The target is a GAF domain-containing protein from Pseudomonadota. Its site combines a short helical stretch with neighbouring loops and strands, and the binder is a helical miniprotein of 68 residues. All structures and binding effects described here are computed, not measured.

Target sequence: MNRTEDAGLGRLVATLTRPHEPAEMLREAAEVLGQRIGHRLFTVLLICANRADTVRVYSDNLDAYPVNRLKRMGVTPWGDEVIRAGETWIGRNDEDIAWAFPDHALIRSLGLASALSAPVVFDGKCLAVLNLQHEAGWYRPEHIPLAQQLAPLLIPDLMRLERAVDSGTAQA

Starting binder: MLTAEEWKALIAEAARYLGLDDPDAEEEVRREFEGAGFDPDDPEDVRQFARVLAREHRRRYPDAPRRR

Predicted structure:
């Protein structure tokens, strides 16, 4: 593990152990993933406690990808692979994006044509998906472990958000 | 609630900005709305989505003539 990877994970550990809001932890994760992997769009999709609804709890483009809107989870091949099977997925180009995401035309209009979807798995269940998006060909297999090393650090705050959403007190 | 004419105009505008050339693109535009997290039956969401698309189109094509 090189010094740069240690510094990014160390920063997240420091934030986790002191008083903080869940949004702070997600924002720090966005910064660390941006430095380690890169993204032009970063969102976090939370799987609700009922296992039937999802809600975006982080977005660095709030105008195009708003947060805190509950949505019934559809049945998609991407969802089967990432959410149900817990597999990290890379989309290389527009065709892969169209296979994965119903909003692929919007994604393309933003200049985005590749994605990395990393599930955050706790006790065998996907709590959330980290979605990184960039220009075509950006994501490579070597990026997968970098996202997977970070993902478990988010579990406590994702569970806080899951409880808040379940109780109807979720905030933007 | 949007009138049928207003709805058709917004659908056509959204389809154009999304590069959806199908003249019956309404279902595709609805899918894009929902995928991004907008409610296609909420007039404020429809207007916000249209504004987002117009801004992103202008950012990508800054030298294009203004559309009227």
């Amino acid at each position: 593990m090189n010094r740069t990877e240690d510094a990014g994970l160390g920063r997240l550990v420091a934030t986790l152990t002191r008083p903080h809001e869940p949004a702070e932890m997600l924002r720090e994760a966005a910064e660390v993933l941006g430095q380690r992997i890169g993204h032009r769009l970063f969102t976090v999709l939370l799987i609700c406690a009922n296992r039937a609804d999802t809600v975006r709890v982080y977005s660095d483009n709030l105008d195009a990808y708003p947060v805190n809107r509950l949505k019934r989870m559809g049945v998609t091949p991407w969802g089967d692979e990432v959410i149900r099977a817990g597999e990290t997925w890379i989309g290389r180009n527009d065709e892969d994006i169209a296979w994965a995401f119903p909003d692929h035309a919007l994604i393309r209009s933003l200049g985005l044509a590749s994605a990395l979807s990393a599930p955050v798995v706790f006790d065998g269940k996907c709590l959330a998906v980290l979605n990184l998006q960039h220009e075509a060909g950006w994501y490579r297999p070597e990026h997968i472990p970098l996202a997977q090393q970070l993902a478990p650090l988010l579990i406590p705050d994702l569970m806080r958000l899951e409880r808040a959403v379940d109780s109807g007190t979720a905030q933007a | 609630m949007l009138t049928a004419e207003e709805w058709k105009a917004l659908i056509a505008e959204a389809a154009r900005y999304l590069g959806l050339d199908d003249p019956d693109a309404e279902e595709e535009v609805r899918r894009e709305f929902e995928g991004a997290g907008f409610d296609p039956d909420d007039p404020e969401d429809v207007r916000q989505f249209a504004r987002v698309l117009a801004r992103e189109h202008r950012r990508r094509y800054p030298d294009a003539p203004r559309r009227r």

The target's helical stretch presents the nonpolar Ala105, Leu106 and Leu110, which the binder meets with Leu18, Glu32, Phe49 and Glu56. Nearby, a target loop running through Asp63, Tyr65 and Arg69 receives the binder's second and third helices and the connection between them. Each design is made from the working design, the best so far, and compared with it.

In this model, Leu18→Ile + Phe49→Arg appears to leave the binder far worse at binding the target. Both original side chains rest against the target's Leu106, and the variant cannot be placed reliably. A charge beside that leucine is a plausible cause, though the branching of isoleucine may also contribute.

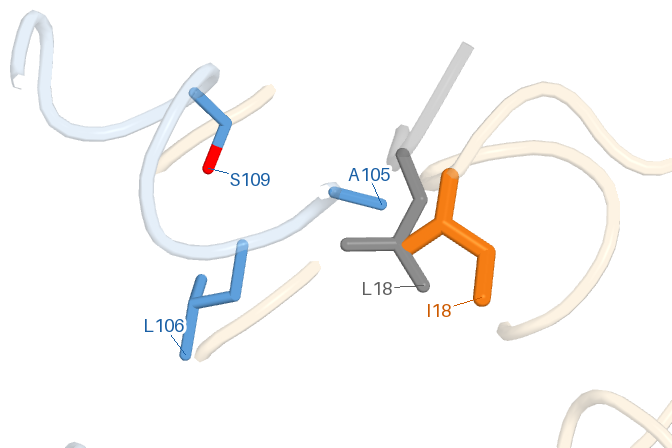
Leu18→Ile, with the old side chain in gray, the new one in orange, and target residues Ala105, Leu106 and Ser109 in blue. Each close-up shows one of several predicted models, with close polar atoms joined by dashes; some don't hold up in repeat predictions, and the text doesn't count them.

With Glu32→Gln + Phe33→Met in place, the target is predicted to be engaged far better, and this becomes the working design. In the second helix, Glu32 hydrogen-bonds to the target backbone at Ala105 and Leu106. Glutamine, whose amide donates as well as accepts, extends this bonding to Pro102 and His104. The binder's Gly37 also gains a backbone bond to the target's Arg69. Neither residue at position 33 makes a lasting target contact, but the replacements arrive together and neither can claim the gain alone.

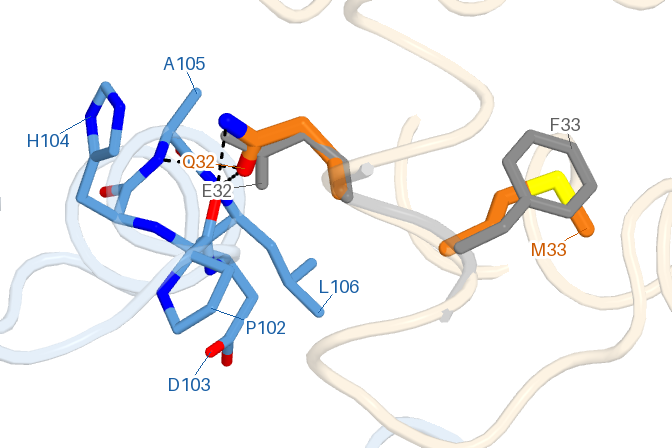
Glu32→Gln + Phe33→Met, with target residues Pro102 through Leu106.

Should the binder carry Arg31→Phe + Ala36→Met, its predicted affinity will fall steeply. Arg31 only grazes the target's Pro102, whereas Ala36, at the end of the second helix, lies against Tyr65 and bonds through its backbone to Arg56. No dependable complex emerges, perhaps because methionine overfills the alanine's space.

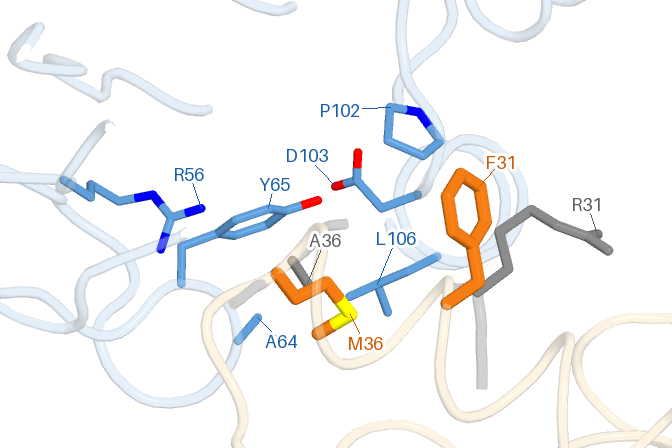
Arg31→Phe + Ala36→Met, with target residues including Arg56, Tyr65 and Pro102.

It is Phe49→Leu + Ala50→Leu that is evaluated next, and the result is a tighter binder in the model. In the third helix, Leu49 preserves the contact with the target's Leu106, while position 50 stays out of the interface. Better nonpolar fit or a steadier helix could be responsible, but no new contact explains the gain. Both replacements join Gln32 and Met33 in the working design.

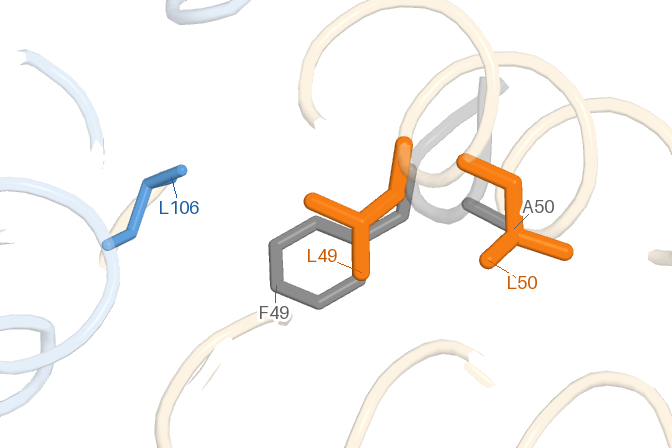
Phe49→Leu + Ala50→Leu, with the target's Leu106.

Leu49→Tyr + Glu56→Asp appears to leave the modelled binder much poorer at holding the target. Tyr49 scarcely reaches the target's Leu106, and the shorter Asp56 meets Ser109 instead of Leu110. The binder's Leu18 and Gln32 also lose contacts with Leu106, suggesting a disturbance that spreads across the interface.

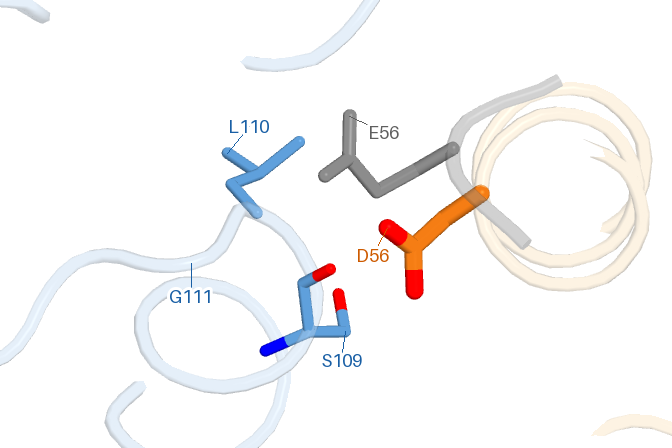
Glu56→Asp, with target residues Ser109, Leu110 and Gly111.

With Gly35→Tyr + Leu49→Phe in place, computed binding is far weaker. Tyr35 lies against the target's Pro102 and Asp103, and Phe49 still meets Leu106, but the binder's Leu18, Gln32 and Glu34 lose their respective contacts with Leu106, His104 and Lys71. A ring in place of glycine may lever the second helix out of position.

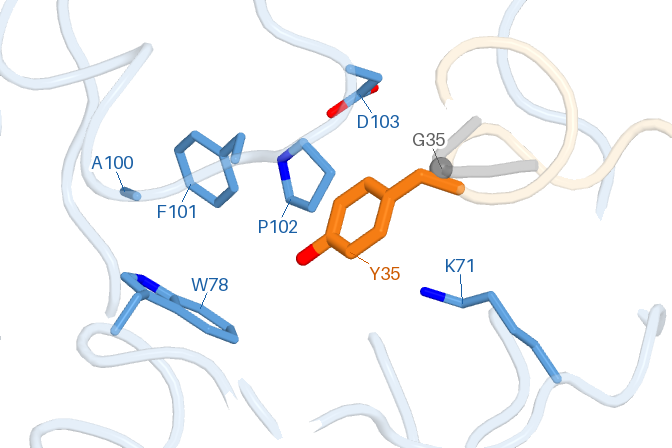
Gly35→Tyr, with target residues including Lys71, Pro102 and Asp103.

Should the binder carry Gln32→Tyr + Gly35→Asp, its affinity is expected to drop sharply. The model finds no convincing arrangement. Tyrosine is unlikely to reproduce the amide's bonds to the target backbone, and aspartate would bring negative charge near the target's Asp103, so either could be at fault.

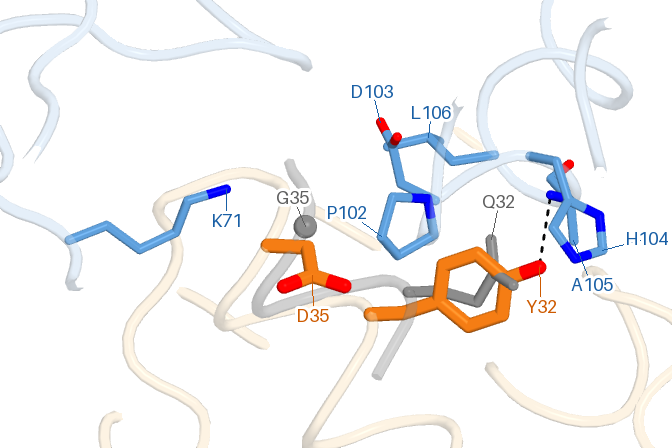
Gln32→Tyr + Gly35→Asp, with target residues Lys71 and Pro102 through Leu106.

The design with Gln32→Glu + Leu53→Ala is predicted to bind about as tightly as the working design, which is retained. Glu32 gives up the bonds to the target's Pro102 and His104, and Ala53 loses a marginal contact with Leu106 and Ser109, while the binder's Leu20 settles against Ala105. Glutamine's additional bonds therefore seem dispensable in this setting.

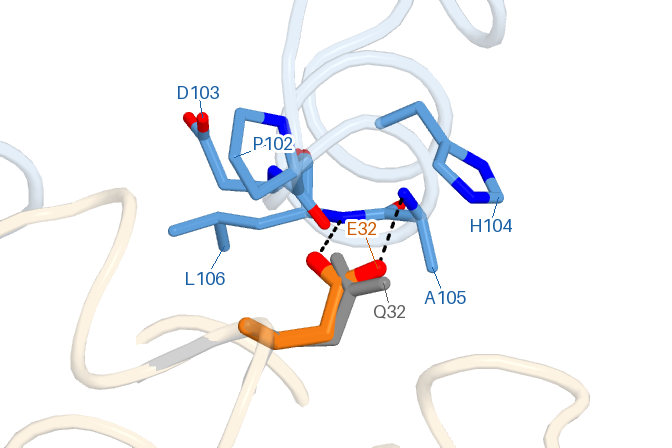
Gln32→Glu, with target residues Pro102 through Leu106.

In this model, Leu20→Tyr + Arg60→Lys leaves binding no better or worse, and is not kept. Tyr20, in a loop, makes fuller contact with the target's Ala105. Lys60 bonds to the backbone of Ser109 but, lacking arginine's broad guanidinium group, misses Arg108. The gain and loss may cancel.

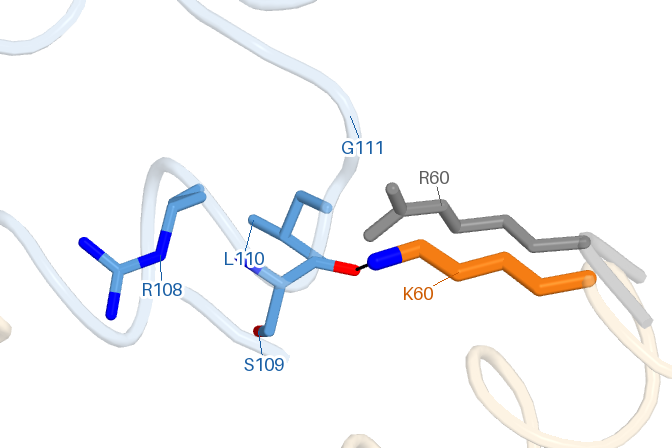
Arg60→Lys, with target residues Arg108 through Gly111.

With Ala36→Leu + Leu53→Val in place, predicted engagement is far worse, and the binder's position becomes uncertain. Since position 53 has already accepted alanine, suspicion falls on crowding between Leu36 and the target around Tyr65, although valine is also a poorer helix former.

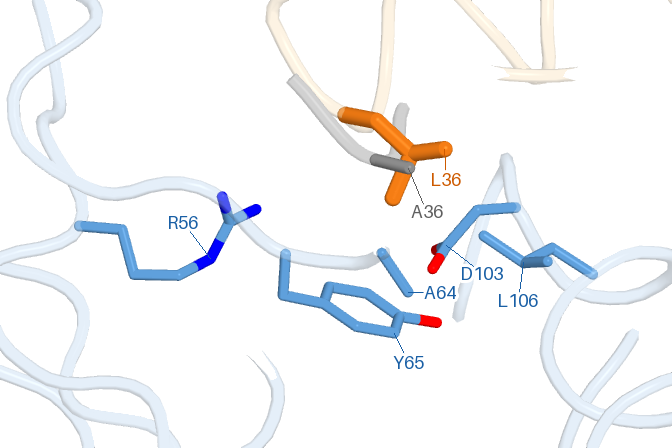
Ala36→Leu, with target residues including Arg56, Tyr65 and Asp103.

Should the binder carry Glu34→Gln + Phe38→Gln, its computed affinity will hold roughly steady. Position 34 bonds to the target's Lys71 through its backbone, which needs no side-chain charge. In the binder's loop, position 38 trades packing against Ala64 and Pro66 for a hydrogen bond to the Ala64 backbone, while Gln48 and Leu49 lose their target contacts. The working design is unchanged.

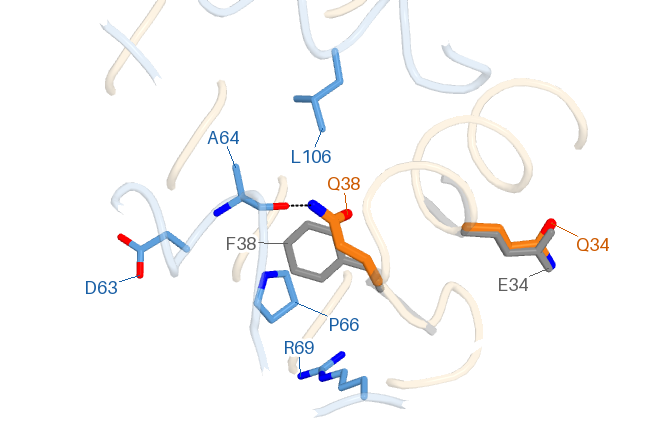
Glu34→Gln + Phe38→Gln, with target residues including Ala64, Pro66 and Arg69.

It is Gln48→Asn + Glu56→His that is examined here, and the modelled binder is far looser. The shorter Asn48 no longer reaches the backbone of the target's Asp63. His56 bonds to the backbone from Ser109 to Gly111, but the binder's Arg60 loses its bonds to Arg108 and Ser109. The new hydrogen bonds apparently do not repay those given up.

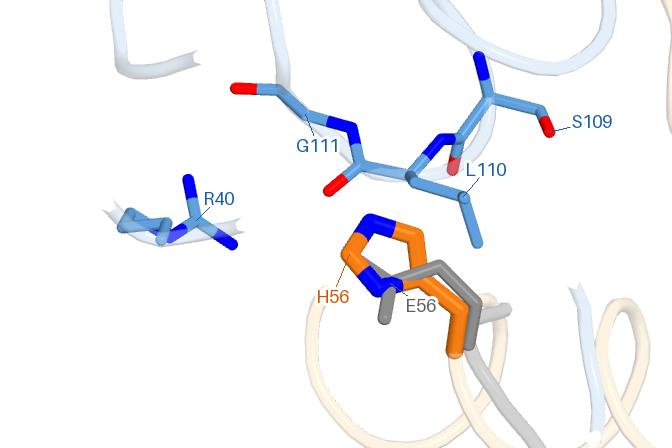
Glu56→His, with target residues Arg40, Ser109, Leu110 and Gly111.

In this model, Glu34→Trp + Ala36→Tyr appears to make binding much worse. Both original residues bring their backbone close to the target, at Lys71 and Arg56 respectively. The variant has no trustworthy placement, and its large rings may prevent that approach.

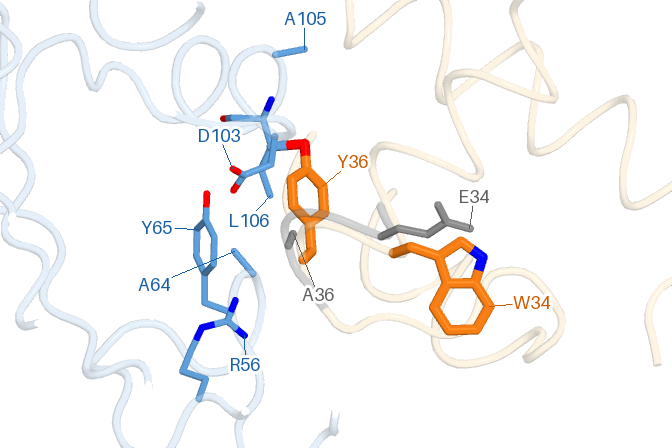
Glu34→Trp + Ala36→Tyr, with target residues including Arg56, Tyr65 and Leu106.

With Gln48→Met + Arg59→Lys in place, the target is predicted to be engaged about as well as by the working design, which stands. Met48 lies against the target's Asp63 instead of bonding to its backbone, and Lys59 avoids the close approach of Arg59 to the target's Arg40. Relief of that repulsion may offset the lost hydrogen bonding, which includes the link from the binder's Gly37 to Arg69.

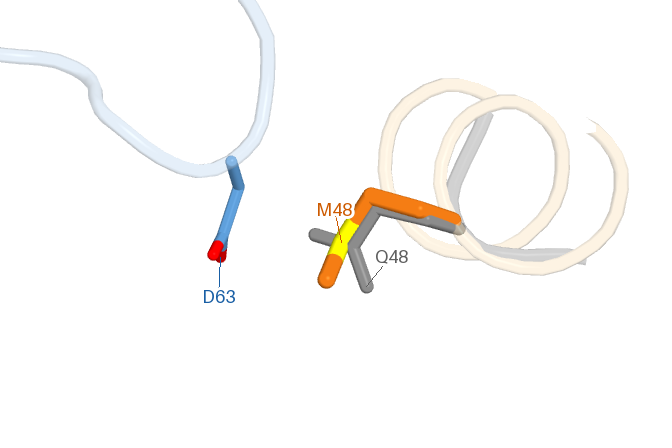
Gln48→Met, with the target's Asp63.

Should the binder carry Ala36→Val + Arg55→Lys, its predicted affinity will fall. Valine keeps alanine's contacts and adds the target's Asp103 and Leu106, whereas Lys55 loses the salt bridge to Asp63. The cost could lie in that bridge or in fitting a β-branched residue into a confined helical position.

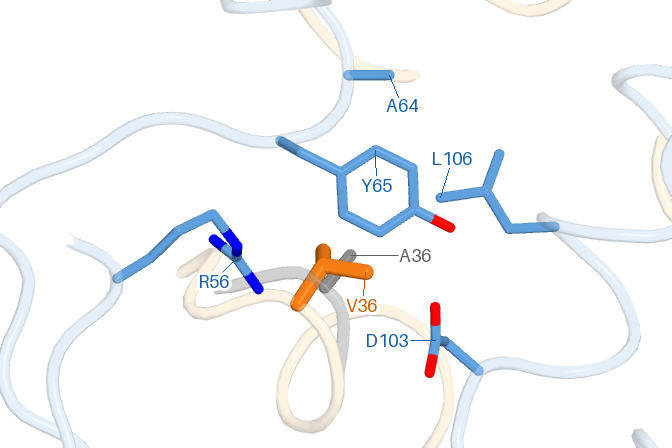
Ala36→Val, with target residues including Tyr65, Asp103 and Leu106.

The design with Leu20→Asn + Leu49→His is computed to be a much looser binder. Asn20 loses a faint contact with the target's Ala105. His49 still meets Leu106, but the binder's Leu18 no longer does, and the bonds to His104 and Ser109 disappear. Polar side chains probably suit this nonpolar patch poorly.

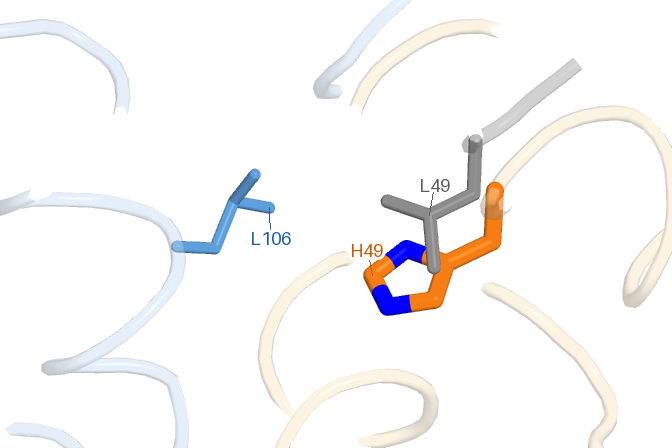
Leu49→His, with the target's Leu106.

Leu18→Ile + Glu28→Val appears, in this model, to leave the binder far weaker. Ile18, in the first helix, keeps the target's Ala105 and makes a backbone bond to Arg108, but loses Leu106. Val28 gives up only glancing contacts with Pro102 and His104. Leucine's shape may matter, as may the cost of placing β-branched residues in helices.

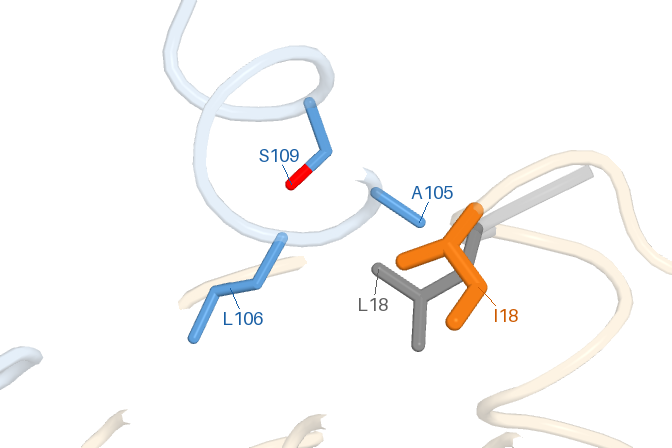
Leu18→Ile, with target residues Ala105, Leu106 and Ser109.

With Gly37→Asp + Arg55→Tyr in place, predicted engagement is far poorer, and no reliable complex is found. Tyrosine cannot form arginine's salt bridge with the target's Asp63, and aspartate may resist the loop conformation that lets Gly37 bond to Arg69.

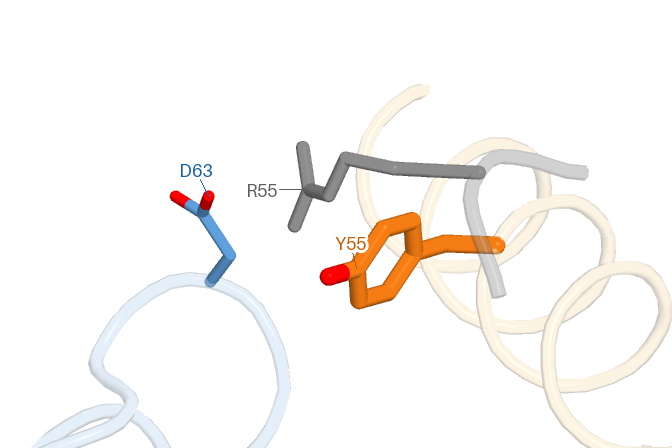
Arg55→Tyr beside the target's Asp63, with the variant superimposed on the working design's pose.

Should the binder carry Gln32→Glu + Leu49→Phe, its modelled affinity will stay about level, so the working design remains. Glu32 again lacks the bonds to the target's Pro102 and His104, and Phe49 meets Leu106. Both are starting residues, which hints that Met33 and Leu50 contribute to the earlier gains, perhaps through the binder's own fold. Neither is tested alone.

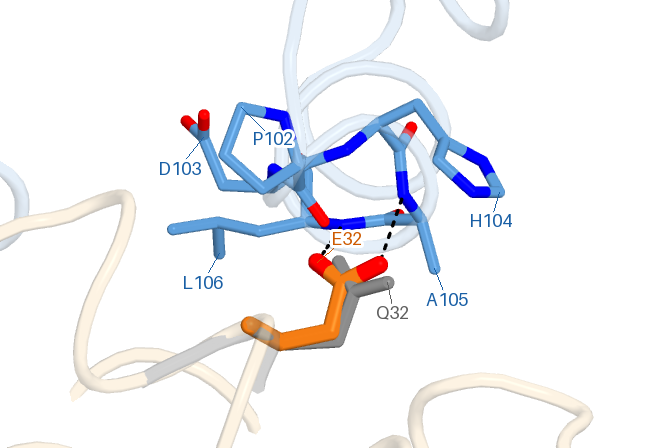
Gln32→Glu, with the target's Pro102, Asp103, His104, Ala105 and Leu106.

The best design overall carries Glu32→Gln + Phe33→Met + Phe49→Leu + Ala50→Leu. It is predicted to bind far better than the starting binder, with a confidently modelled interface.

Final sequence: MLTAEEWKALIAEAARYLGLDDPDAEEEVRRQMEGAGFDPDDPEDVRQLLRVLAREHRRRYPDAPRRR

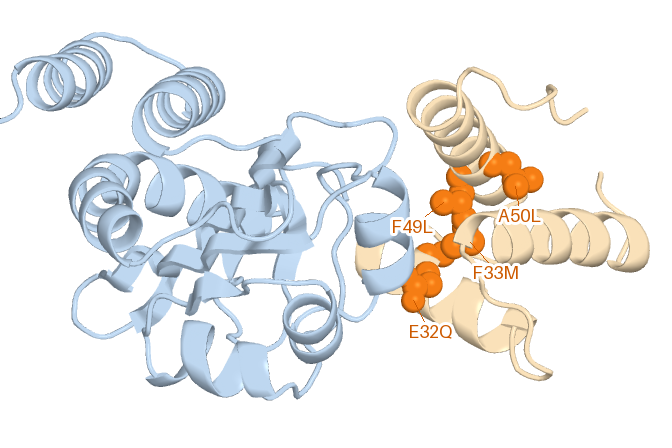
The whole final complex, with the target in pale blue, the binder in pale orange and side chains that differ from the start as orange spheres.

The predictions favor a binder that covers the target's Ala105 and Leu106 with nonpolar side chains, namely leucine at position 18 and leucine or phenylalanine at 49, while glutamine or glutamate at 32 bonds to the adjoining backbone. They favor small residues at 35 to 37, where the binder's main chain approaches the target's Arg56 and Arg69. Around this centre, the best design pairs Asp45 with the target's Arg69 and Arg55 with Asp63, lays Glu56 against Leu110, and bonds Arg60 to the nearby backbone. It also keeps Met33 and Leu50, outside the contact surface.

Positions 20, 34, 38, 48, 53, 59 and 60 accept some variation in the pairs examined. The predictions disfavor designs with bulk at 35 or 36, aspartate at 35 or 37, polar or charged groups at 49, isoleucine at 18, or replacements of Arg55 and Glu56, though each of these cautions rests on replacements made in pairs.